The target is an HD/PDEase domain-containing protein from Methanomicrobiales.

Target sequence: MDMSSAAHQFFSIKSAADHASRAHKGQFRKDRRTPYIVHPARVAGYVSMFGGSHVAIVAAWLHDVYEDCTPEWLSLTDSFIAALPLPEDEQQDIAAIVDSLTKKNTILGKEARLSDSIGRILDAPPEATLVKICDRIDNFLDTACRDGRVRKRYLISTDEIIDRLSMRADLYGYDKAMQTLKEIRYASPKND

Starting minibinder sequence: MTAAERFAQLVLDNLRIINEVTRDALLEDADNGQDDEAELADVRQYVHRRLFVLKHSGSDDEDLIAEVVSELSEFGSYFGYDISQ

The two are predicted to dock like this:
Amino acid sequence: MDMSSAAHQFFSIKSAADHASRAHKGQFRKDRRTPYIVHPARVAGYVSMFGGSHVAIVAAWLHDVYEDCTPEWLSLTDSFIAALPLPEDEQQDIAAIVDSLTKKNTILGKEARLSDSIGRILDAPPEATLVKICDRIDNFLDTACRDGRVRKRYLISTDEIIDRLSMRADLYGYDKAMQTLKEIRYASPKND
Amino acid sequence: MTAAERFAQLVLDNLRIINEVTRDALLEDADNGQDDEAELADVRQYVHRRLFVLKHSGSDDEDLIAEVVSELSEFGSYFGYDISQ
């Protein structure tokens, strides 16, 4: 990899972090205290540690913008991706990954929206699988204090992610990320 | 650079960006009246989750592991949190 390509990859990651920070400014996690941006930051870190490429890392920073930000930010994010100093196929991959991770509000029911997203992830670049696993790891760690019925439904949706994405994770070398998700899922207290 | 060296550099570059963004976000909340105990809890959670994932990555690159731990230690120290505890 030449120095020009490495510089462009680093700039793209830094730019994505800055873009996501601006898009999520003033937003908070469900505890209404933790700045929202901490979640994409953690997911980007997990993606990197589990062997994700710069494409996967950029996608991780952006993965909630289309779901959680105003319509103005959706248009700005389209333009942002198209302007990254990366080959066009990598720009297209980033866009496809983020799209597959974005649940469609036109589909009724949380379970159906997740199932639809998983289907699109299976057809997207393989990095989408890694980002989804890492996204679930981070969100699962936030559920420890949730009420028992909500927690049980969340365990079921996590089991769907594990079931449908494990083979792809193994095929593309994301098995350690998937194993981590399985370990936190199956370490649940006995009454769950 | 070898493929392993490029991977390690990508991880460390990303970690430094993440630490900067996270520090800036936590500092902005402190300026808006967030108390020191809540800030420390957020710092502890961030560091513990990153160390948890480092452990589960299964990396055998001792230099990379040491550098990641060093970066997280510096992040914690900025807020008065000692990750060695």
């Amino acid at each position: 990899m030449d120095m020009s390509s490495a510089a462009h990859q680093f700039f793209s990651i830094k730019s994505a972090a800055d873009h996501a920070s601006r898009a999520h400014k003033g937003q908070f996690r469900k505890d209404r205290r933790t700045p929202y941006i901490v979640h994409p930051a953690r997911v980007a870190g997990y993606v990197s540690m589990f062997g994700g490429s710069h494409v996967a890392i950029v996608a991780a920073w952006l993965h909630d913008v289309y779901e959680d930000c105003t319509p103005e930010w959706l248009s700005l994010t389209d333009s942002f991706i198209a302007a990254l100093p990366l080959p066009e196929d990598e720009q297209q991959d980033i866009a496809a990954i983020v799209d597959s991770l974005t649940k469609k509000n036109t589909i009724l029911g949380k379970e159906a929206r997740l199932s639809d997203s998983i289907g699109r992830i299976l057809d997207a670049p393989p990095e989408a699988t890694l980002v989804k696993i890492c996204d679930r790891i981070d969100n699962f760690l936030d559920t420890a204090c949730r009420d028992g019925r909500v927690r049980k439904r969340y365990l079921i949706s996590t089991d769907e992610i594990i079931d449908r994405l494990s083979m792809r994770a193994d095929l593309y070398g994301y098995d350690k990320a998937m194993q981590t998700l399985k370990e936190i899922r199956y370490a649940s207290p006995k009454n769950d | 650079m070898t493929a392993a060296e490029r991977f390690a550099q990508l991880v460390l570059d990303n970690l430094r960006i993440i630490n900067e963004v996270t520090r800036d976000a936590l500092l902005e909340d402190a300026d808006n009246g967030q108390d020191d105990e809540a800030e420390l809890a957020d710092v502890r959670q961030y560091v513990h989750r990153r160390l948890f994932v480092l452990k589960h990555s299964g990396s055998d690159d001792e230099d990379l592991i040491a550098e990641v731990v060093s970066e997280l230690s510096e992040f914690g120290s900025y807020f008065g949190y000692d990750i060695s505890q």

Every structure and binding outcome here is a prediction from a modelled interface, and none is measured.

We begin with I17->Q in the binder's first helix, where the isoleucine rests against the target's F10, I13 and K14. Predicted affinity after this substitution stands far below that of the parent sequence, our name for the best design so far. The variant has no reliable bound pose, so its contacts are unknown, but a polar amide is probably a poor partner for this largely hydrophobic patch. We keep the isoleucine.

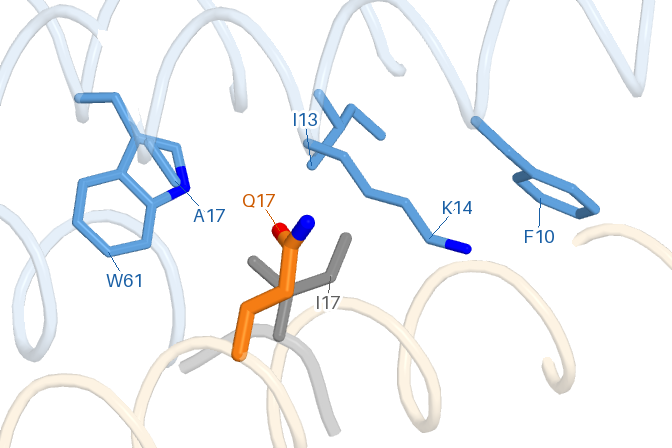
I17->Q is shown with the old side chain gray, the new one orange, and target F10, I13 and K14 blue. Throughout, dashed lines are the polar contacts of just the one model drawn; the text goes by what most predictions agree on, which may be fewer bonds.

Next door, binder I18 touches target A41, A44 and W61. The substitution I18->L yields a looser binder in the prediction, and we set it aside. Leucine still meets A41 and W61 but loses A44, and binder N14 loses contact with target I57. Since leucine and isoleucine are equal in size and similarly greasy, the likely issue is where the side chain branches.

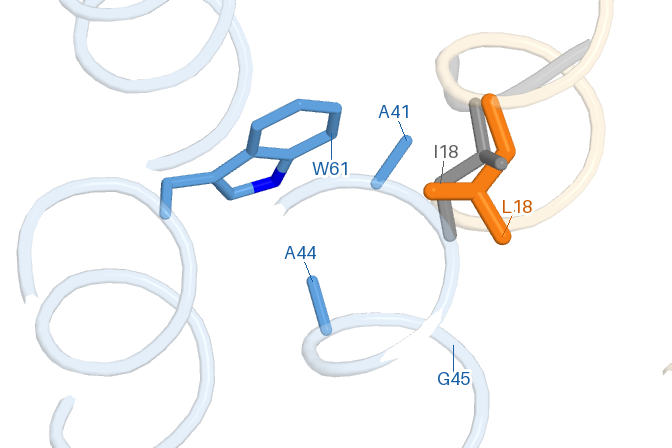
I18->L is shown beside target A41, A44, G45 and W61.

Now take I18->R, at that same spot against the target's alanines and tryptophan. This variant's computed affinity is much lower than the parent sequence's, and it cannot be placed on the target with confidence. Presumably a long, charged side chain finds neither room nor a suitable partner there. The starting design remains our parent sequence.

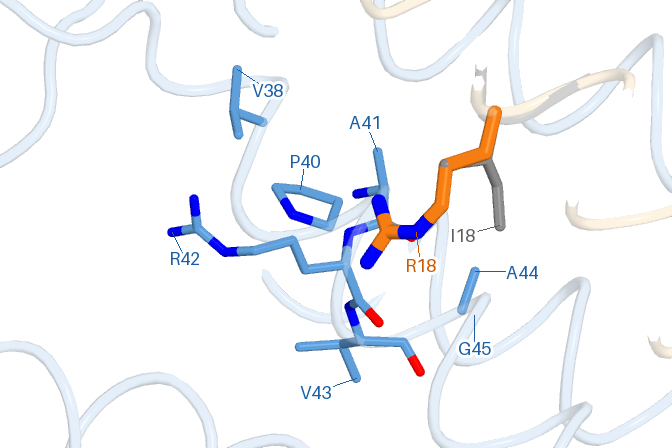
I18->R is overlaid on the earlier pose, near target V38, A41, R42 and A44.

The next variant combines N14->M, L54->W and H56->V. Binder N14 hydrogen-bonds to the backbone of target A44 and touches S48 and I57. On the binder's second helix, L54 lies against target M49, while H56 touches target T180 and hydrogen-bonds to E183. Modelled affinity falls far below that of the parent sequence, and no dependable pose emerges. Lost hydrogen bonds or added bulk could be responsible; we cannot separate them, and we keep none of these substitutions.

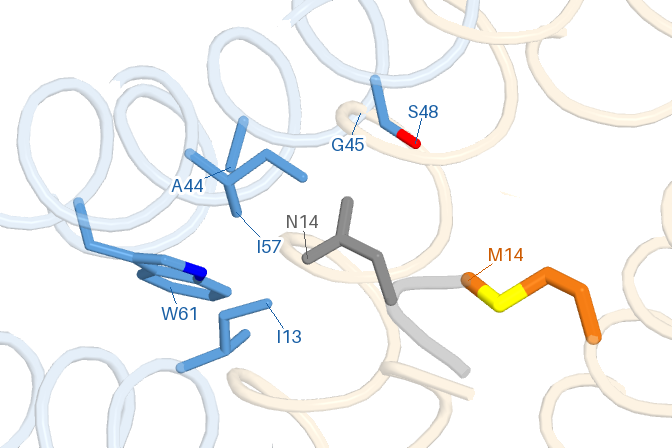
N14->M is superimposed on the earlier pose among target A44, S48, I57 and W61.

What about R6->I with N14->V? Binder R6 contacts target M1, and N14 has its hydrogen bond to the target backbone at A44. The pair yields a much looser predicted binder, with no trustworthy pose, and is dropped. Valine's side chain cannot make that hydrogen bond and may fit awkwardly, although the change at position 6 could also contribute.

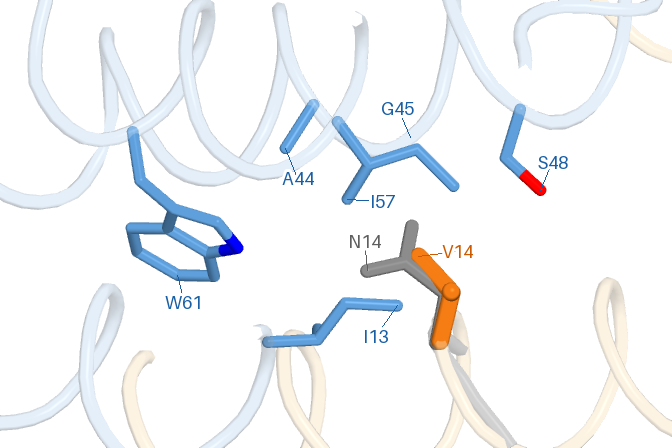
N14->V is laid onto the earlier pose beside target A44, S48 and I57.

We turn to R49->S. This binder arginine forms salt bridges with target D138 and D142 and touches L141, but it also lies against the target's positively charged R42. The variant's predicted affinity is about the same, so the parent sequence stays. Serine touches and hydrogen-bonds to target Y46; elsewhere, binder V11 reaches target M49, and binder Q34 hydrogen-bonds to the backbone of target R33. Perhaps these gains, with relief from charge repulsion, offset the lost salt bridges.

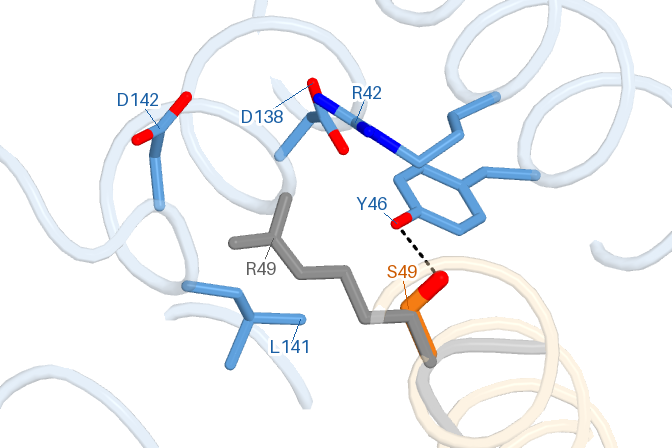
R49->S is shown with target R42, Y46, D138, L141 and D142.

Now we pair D42->V with R49->Y. Binder D42 has a salt bridge to target R33, and R49 sits among the mixed charges we just saw. Predicted affinity after these substitutions stands above that of the parent sequence, and both are carried forward.

The valine lies against target R33 and T34. The tyrosine contacts target R42, L141 and D142, hydrogen-bonding to D142 and the L141 backbone. Binder V11 and N14 gain contacts around target S48, while a few others disappear, including binder Q45's hydrogen bond to target R42. Neutral side chains may suit these sites by packing along the arginines, but neither substitution can take the credit alone.

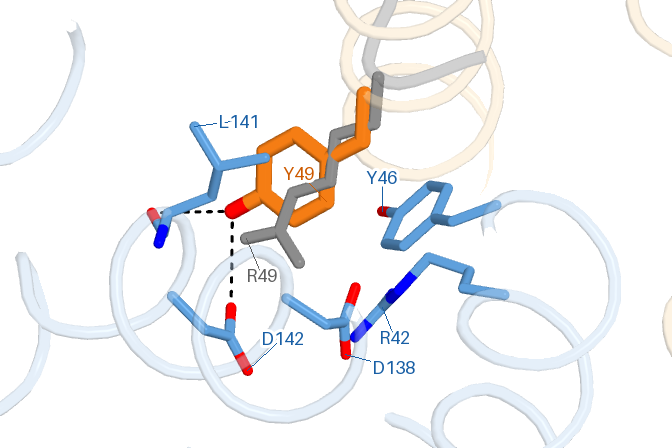
R49->Y is shown among target R42, Y46, D138, L141 and D142.

On this new parent sequence we try N14->L, R50->G and S57->I. Binder N14 now hydrogen-bonds to target S48 as well as the A44 backbone, R50 leans on target G45 and Y46, and S57 touches target M49. The combination is predicted to yield a far looser binder, and we discard it. Its pose is too uncertain to read. Glycine may destabilize the second helix, and leucine may sit poorly where asparagine was.

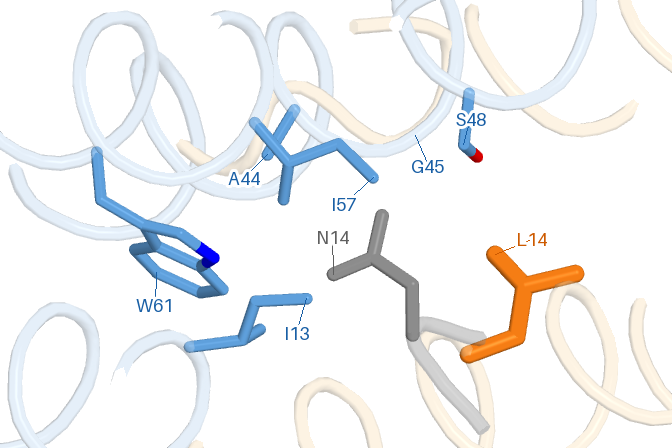
N14->L is overlaid on the earlier pose near target A44, G45, S48 and W61.

With I18->A, we shorten the side chain that meets target A41, A44 and W61. The variant's expected affinity is much lower, so the parent sequence is unchanged. Alanine reaches only W61. Other contacts shift too: binder L10 trades target I57 for I13 and H54, and binder V11 and L26 lose target M49 and P35, respectively. In this sequence, removing the bulk seems to disturb how the first helix sits.

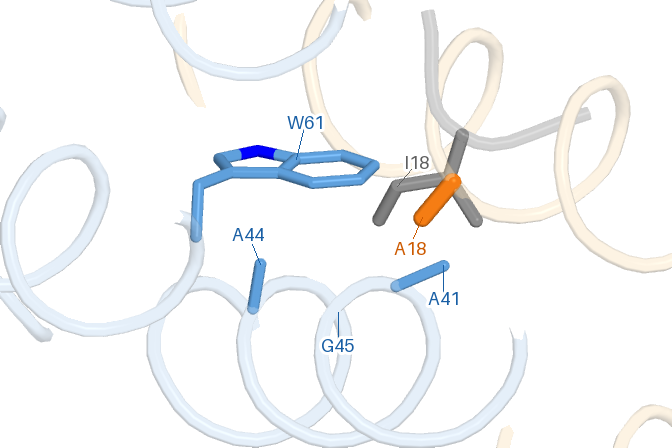
I18->A is shown facing target A41, A44, G45 and W61.

Consider F7->Y, I18->H and E20->Y together. Binder F7 touches target G51, I18 occupies the patch beside target W61, and E20 forms a salt bridge with target K14. Computed affinity stands far below that of the parent sequence, which we retain. There is no credible pose to inspect, though a polar ring on a nonpolar patch and the missing salt bridge are both plausible costs.

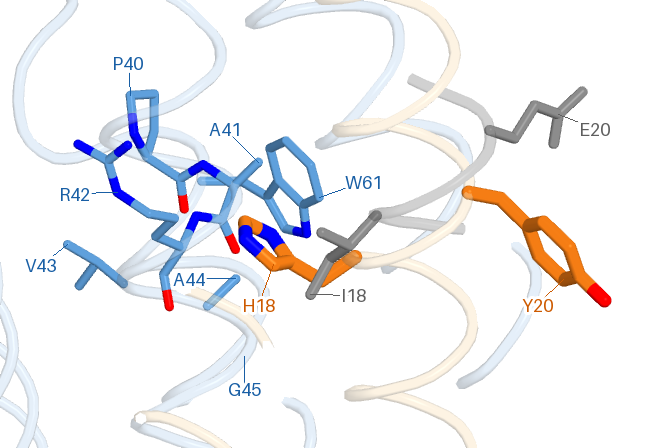
I18->H and E20->Y are superimposed on the earlier pose, with target A41, A44 and W61 drawn.

Next come N14->T, V42->N and F52->L. In the parent sequence, N14 hydrogen-bonds to target A44 and S48, V42 meets target R33 and T34, and F52 rests on target L141 and I184. These substitutions yield a much looser modelled binder and are left behind. Threonine touches S48 without the hydrogen bonds, asparagine hydrogen-bonds to T34 but leaves R33, and leucine reaches only L141. Binder R50 also loses target Y46. The decline may reflect several losses adding up.

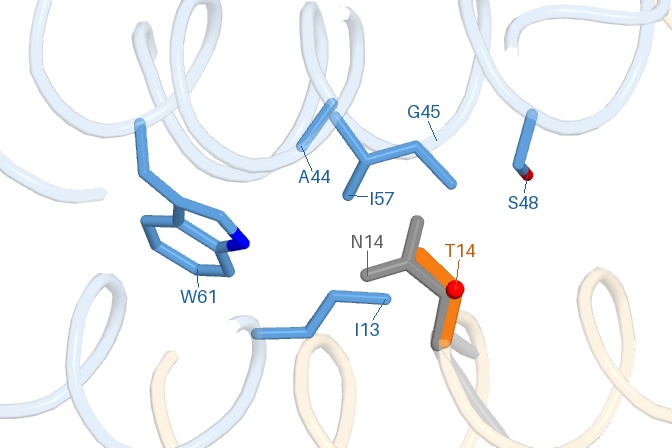
N14->T is shown near target A44, S48, I57 and W61.

At the end of the binder's second helix, S57->V replaces a serine that touches target M49. Predicted affinity is essentially the same, and we keep serine. Valine contacts target M49 and F50, and its backbone hydrogen-bonds to K176. However, binder V53 loses M49 and binder R50 loses target Y46, so contacts seem to be redistributed with little net benefit.

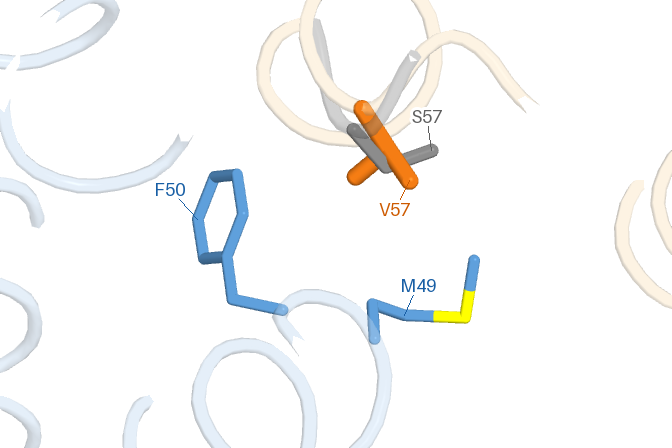
S57->V is shown beside target M49 and F50.

One helical turn back, V53->A trims a side chain nestled among target Y46, M49 and F50. Modelled affinity stands below that of the parent sequence, so valine stays. Alanine retains Y46 and M49 but no longer reaches F50. Binder H56 picks up F50 amid other rearrangements, which apparently does not make up for valine's fuller fit in this hydrophobic cluster.

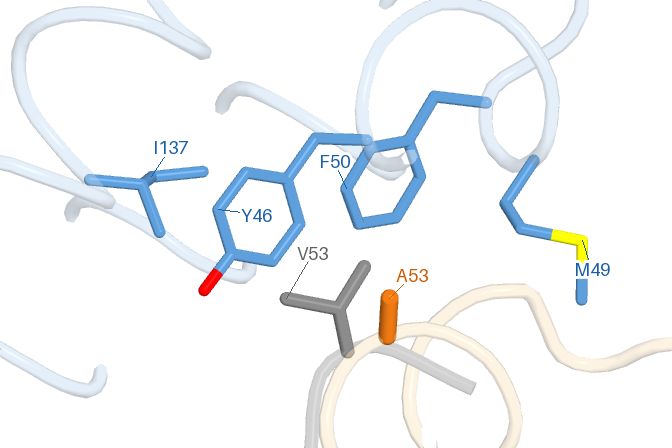
V53->A is shown with target Y46, M49, F50 and I137.

Now for R50->M, where the binder's arginine lies over target G45 and Y46. This substitution yields a far tighter predicted binder, which becomes the parent sequence. Methionine settles against target R42 and Y46. Binder N14 exchanges its hydrogen bond to target S48 for one to W61, and binder F52 regains target T180. Here a lone substitution earns the credit. A flexible, uncharged chain can probably pack beside R42 without the repulsion or the cost of shedding water that arginine brings.

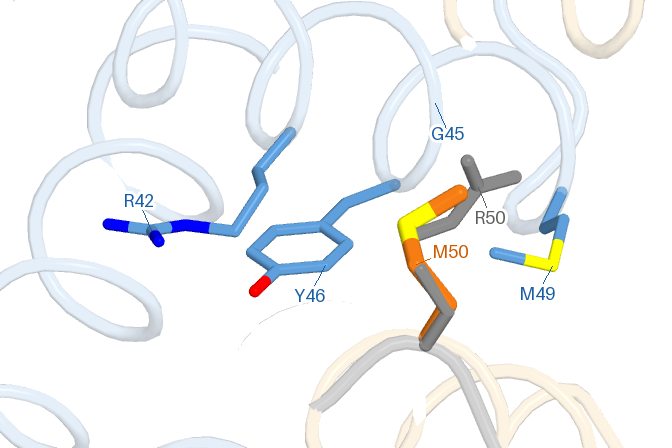
R50->M is shown against target R42, G45, Y46 and M49.

We then combine Y49->R with S59->I. Binder Y49 touches target R42 and hydrogen-bonds to D142 and the L141 backbone, while S59, in a loop, has no consistent target partner. Computed affinity is about the same, and neither substitution is adopted here. Arginine recovers its salt bridges to target D138 and D142, along with the like charge beside R42, and isoleucine reaches target M49. The substitutions may each be neutral, or their effects may cancel.

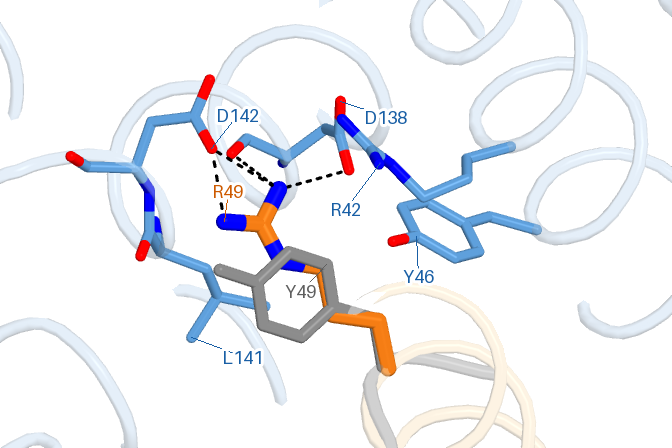
Y49->R is shown beside target R42, D138, L141 and D142.

With N14->S, we change the residue that now hydrogen-bonds to target W61 and the A44 backbone. Predicted affinity stands roughly level with that of the parent sequence, so asparagine remains. Serine only grazes target A44, S48 and I57. Those hydrogen bonds therefore seem dispensable in this sequence. If position 14 contributed to the earlier declines, awkward shape or greasiness may have mattered more.

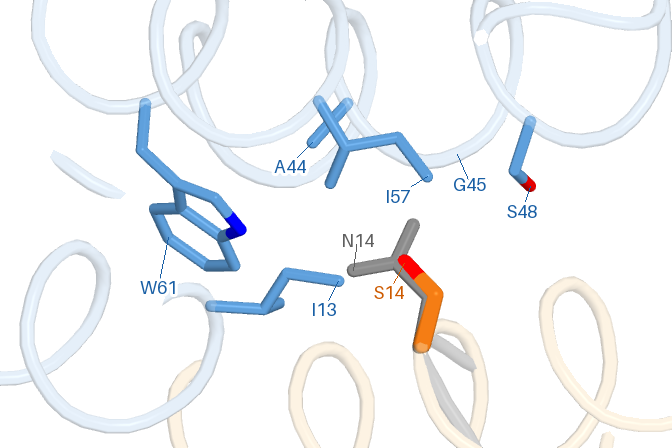
N14->S is shown among target A44, S48, I57 and W61.

Another variant brings together F7->T, L54->I and S57->Y. Binder F7 contacts target G51, L54 contacts target M49, and S57 now meets both M49 and F50. The result is a looser predicted binder, which we do not keep. Threonine makes no stable contact, isoleucine holds on to M49, and tyrosine touches only F50. Binder R6 and I17 also lose target M1 and I13, respectively. Reduced packing along the first helix may contribute, but no substitution is isolated.

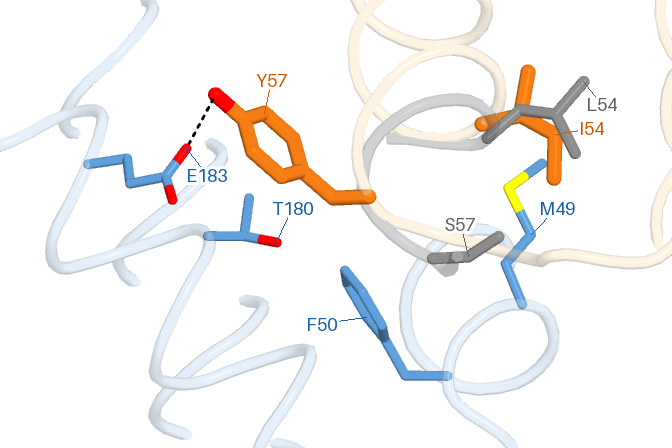
S57->Y and L54->I are shown with target M49, F50, T180 and E183.

Now take I18->A, D29->A and S59->I. Binder I18 sits against target A41, A44 and W61, D29 touches target F28, and S59 lacks a regular partner. This variant's predicted affinity is higher than the parent sequence's, and all three substitutions are carried forward.

Binder A18 touches target A41 and W61, A29 keeps target F28, and I59 meets target M49. Nearby, binder N14 gains packing against target A44 and I57, and binder I17 reaches W61. Recall that I18->A alone was very costly in an earlier parent sequence. Neighboring residues may compensate here, or the other substitutions may outweigh a remaining penalty; the contacts do not settle which.

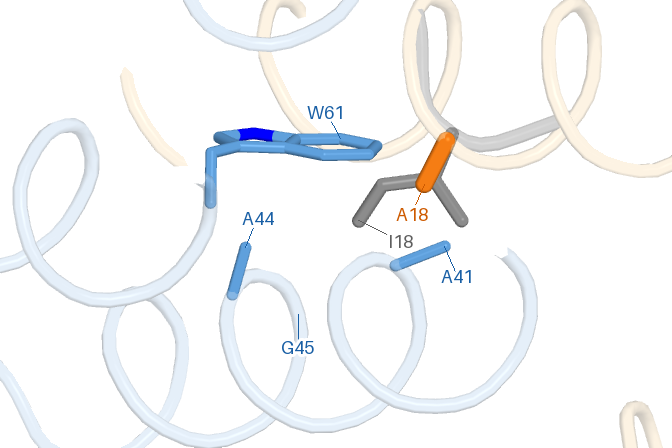
I18->A is shown next to target A41, A44, G45 and W61.

That variant is our best overall, with a confidently modelled interface and predicted binding far stronger than the start's. It carries I18->A, D29->A, D42->V, R49->Y, R50->M and S59->I.

Final sequence: MTAAERFAQLVLDNLRIANEVTRDALLEAADNGQDDEAELAVVRQYVHYMLFVLKHSGIDDEDLIAEVVSELSEFGSYFGYDISQ

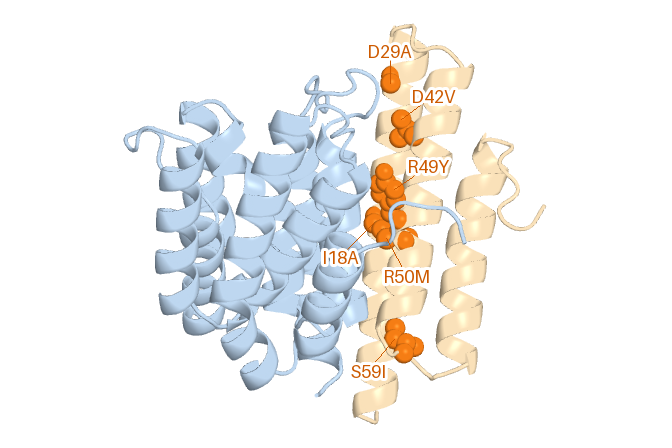
The final complex shows the target in pale blue, the binder in pale orange, and side chains that differ from the start as orange spheres.

So what does this target want from a binder? On the first helix, the predictions favor a hydrophobic residue at 17, facing target F10 and I13, and a nonpolar one at 18, beside target A41 and W61. Isoleucine serves at 18, alanine depends on the surrounding sequence, and even leucine carries a cost. At 14, they favor a small polar side chain, asparagine or serine. Hydrophobic or beta-branched replacements there appear only in poorly ranked combinations.

On the second helix, the clearest predicted preference is for methionine over arginine at 50, against target R42 and Y46. Valine is favored over alanine at 53, where it reaches target F50. Binder V42 and Y49 are favored as a pair, although position 49 accommodates quite different side chains. Binder L54, S57 and I59 gather around target M49, with valine also tolerated at 57 and no separate benefit established for I59.

The predictions argue against putting polar or charged groups at binder positions 17 and 18, leaving a positive charge at 50, or trimming 53. They also suggest judging each substitution in the sequence that will carry it.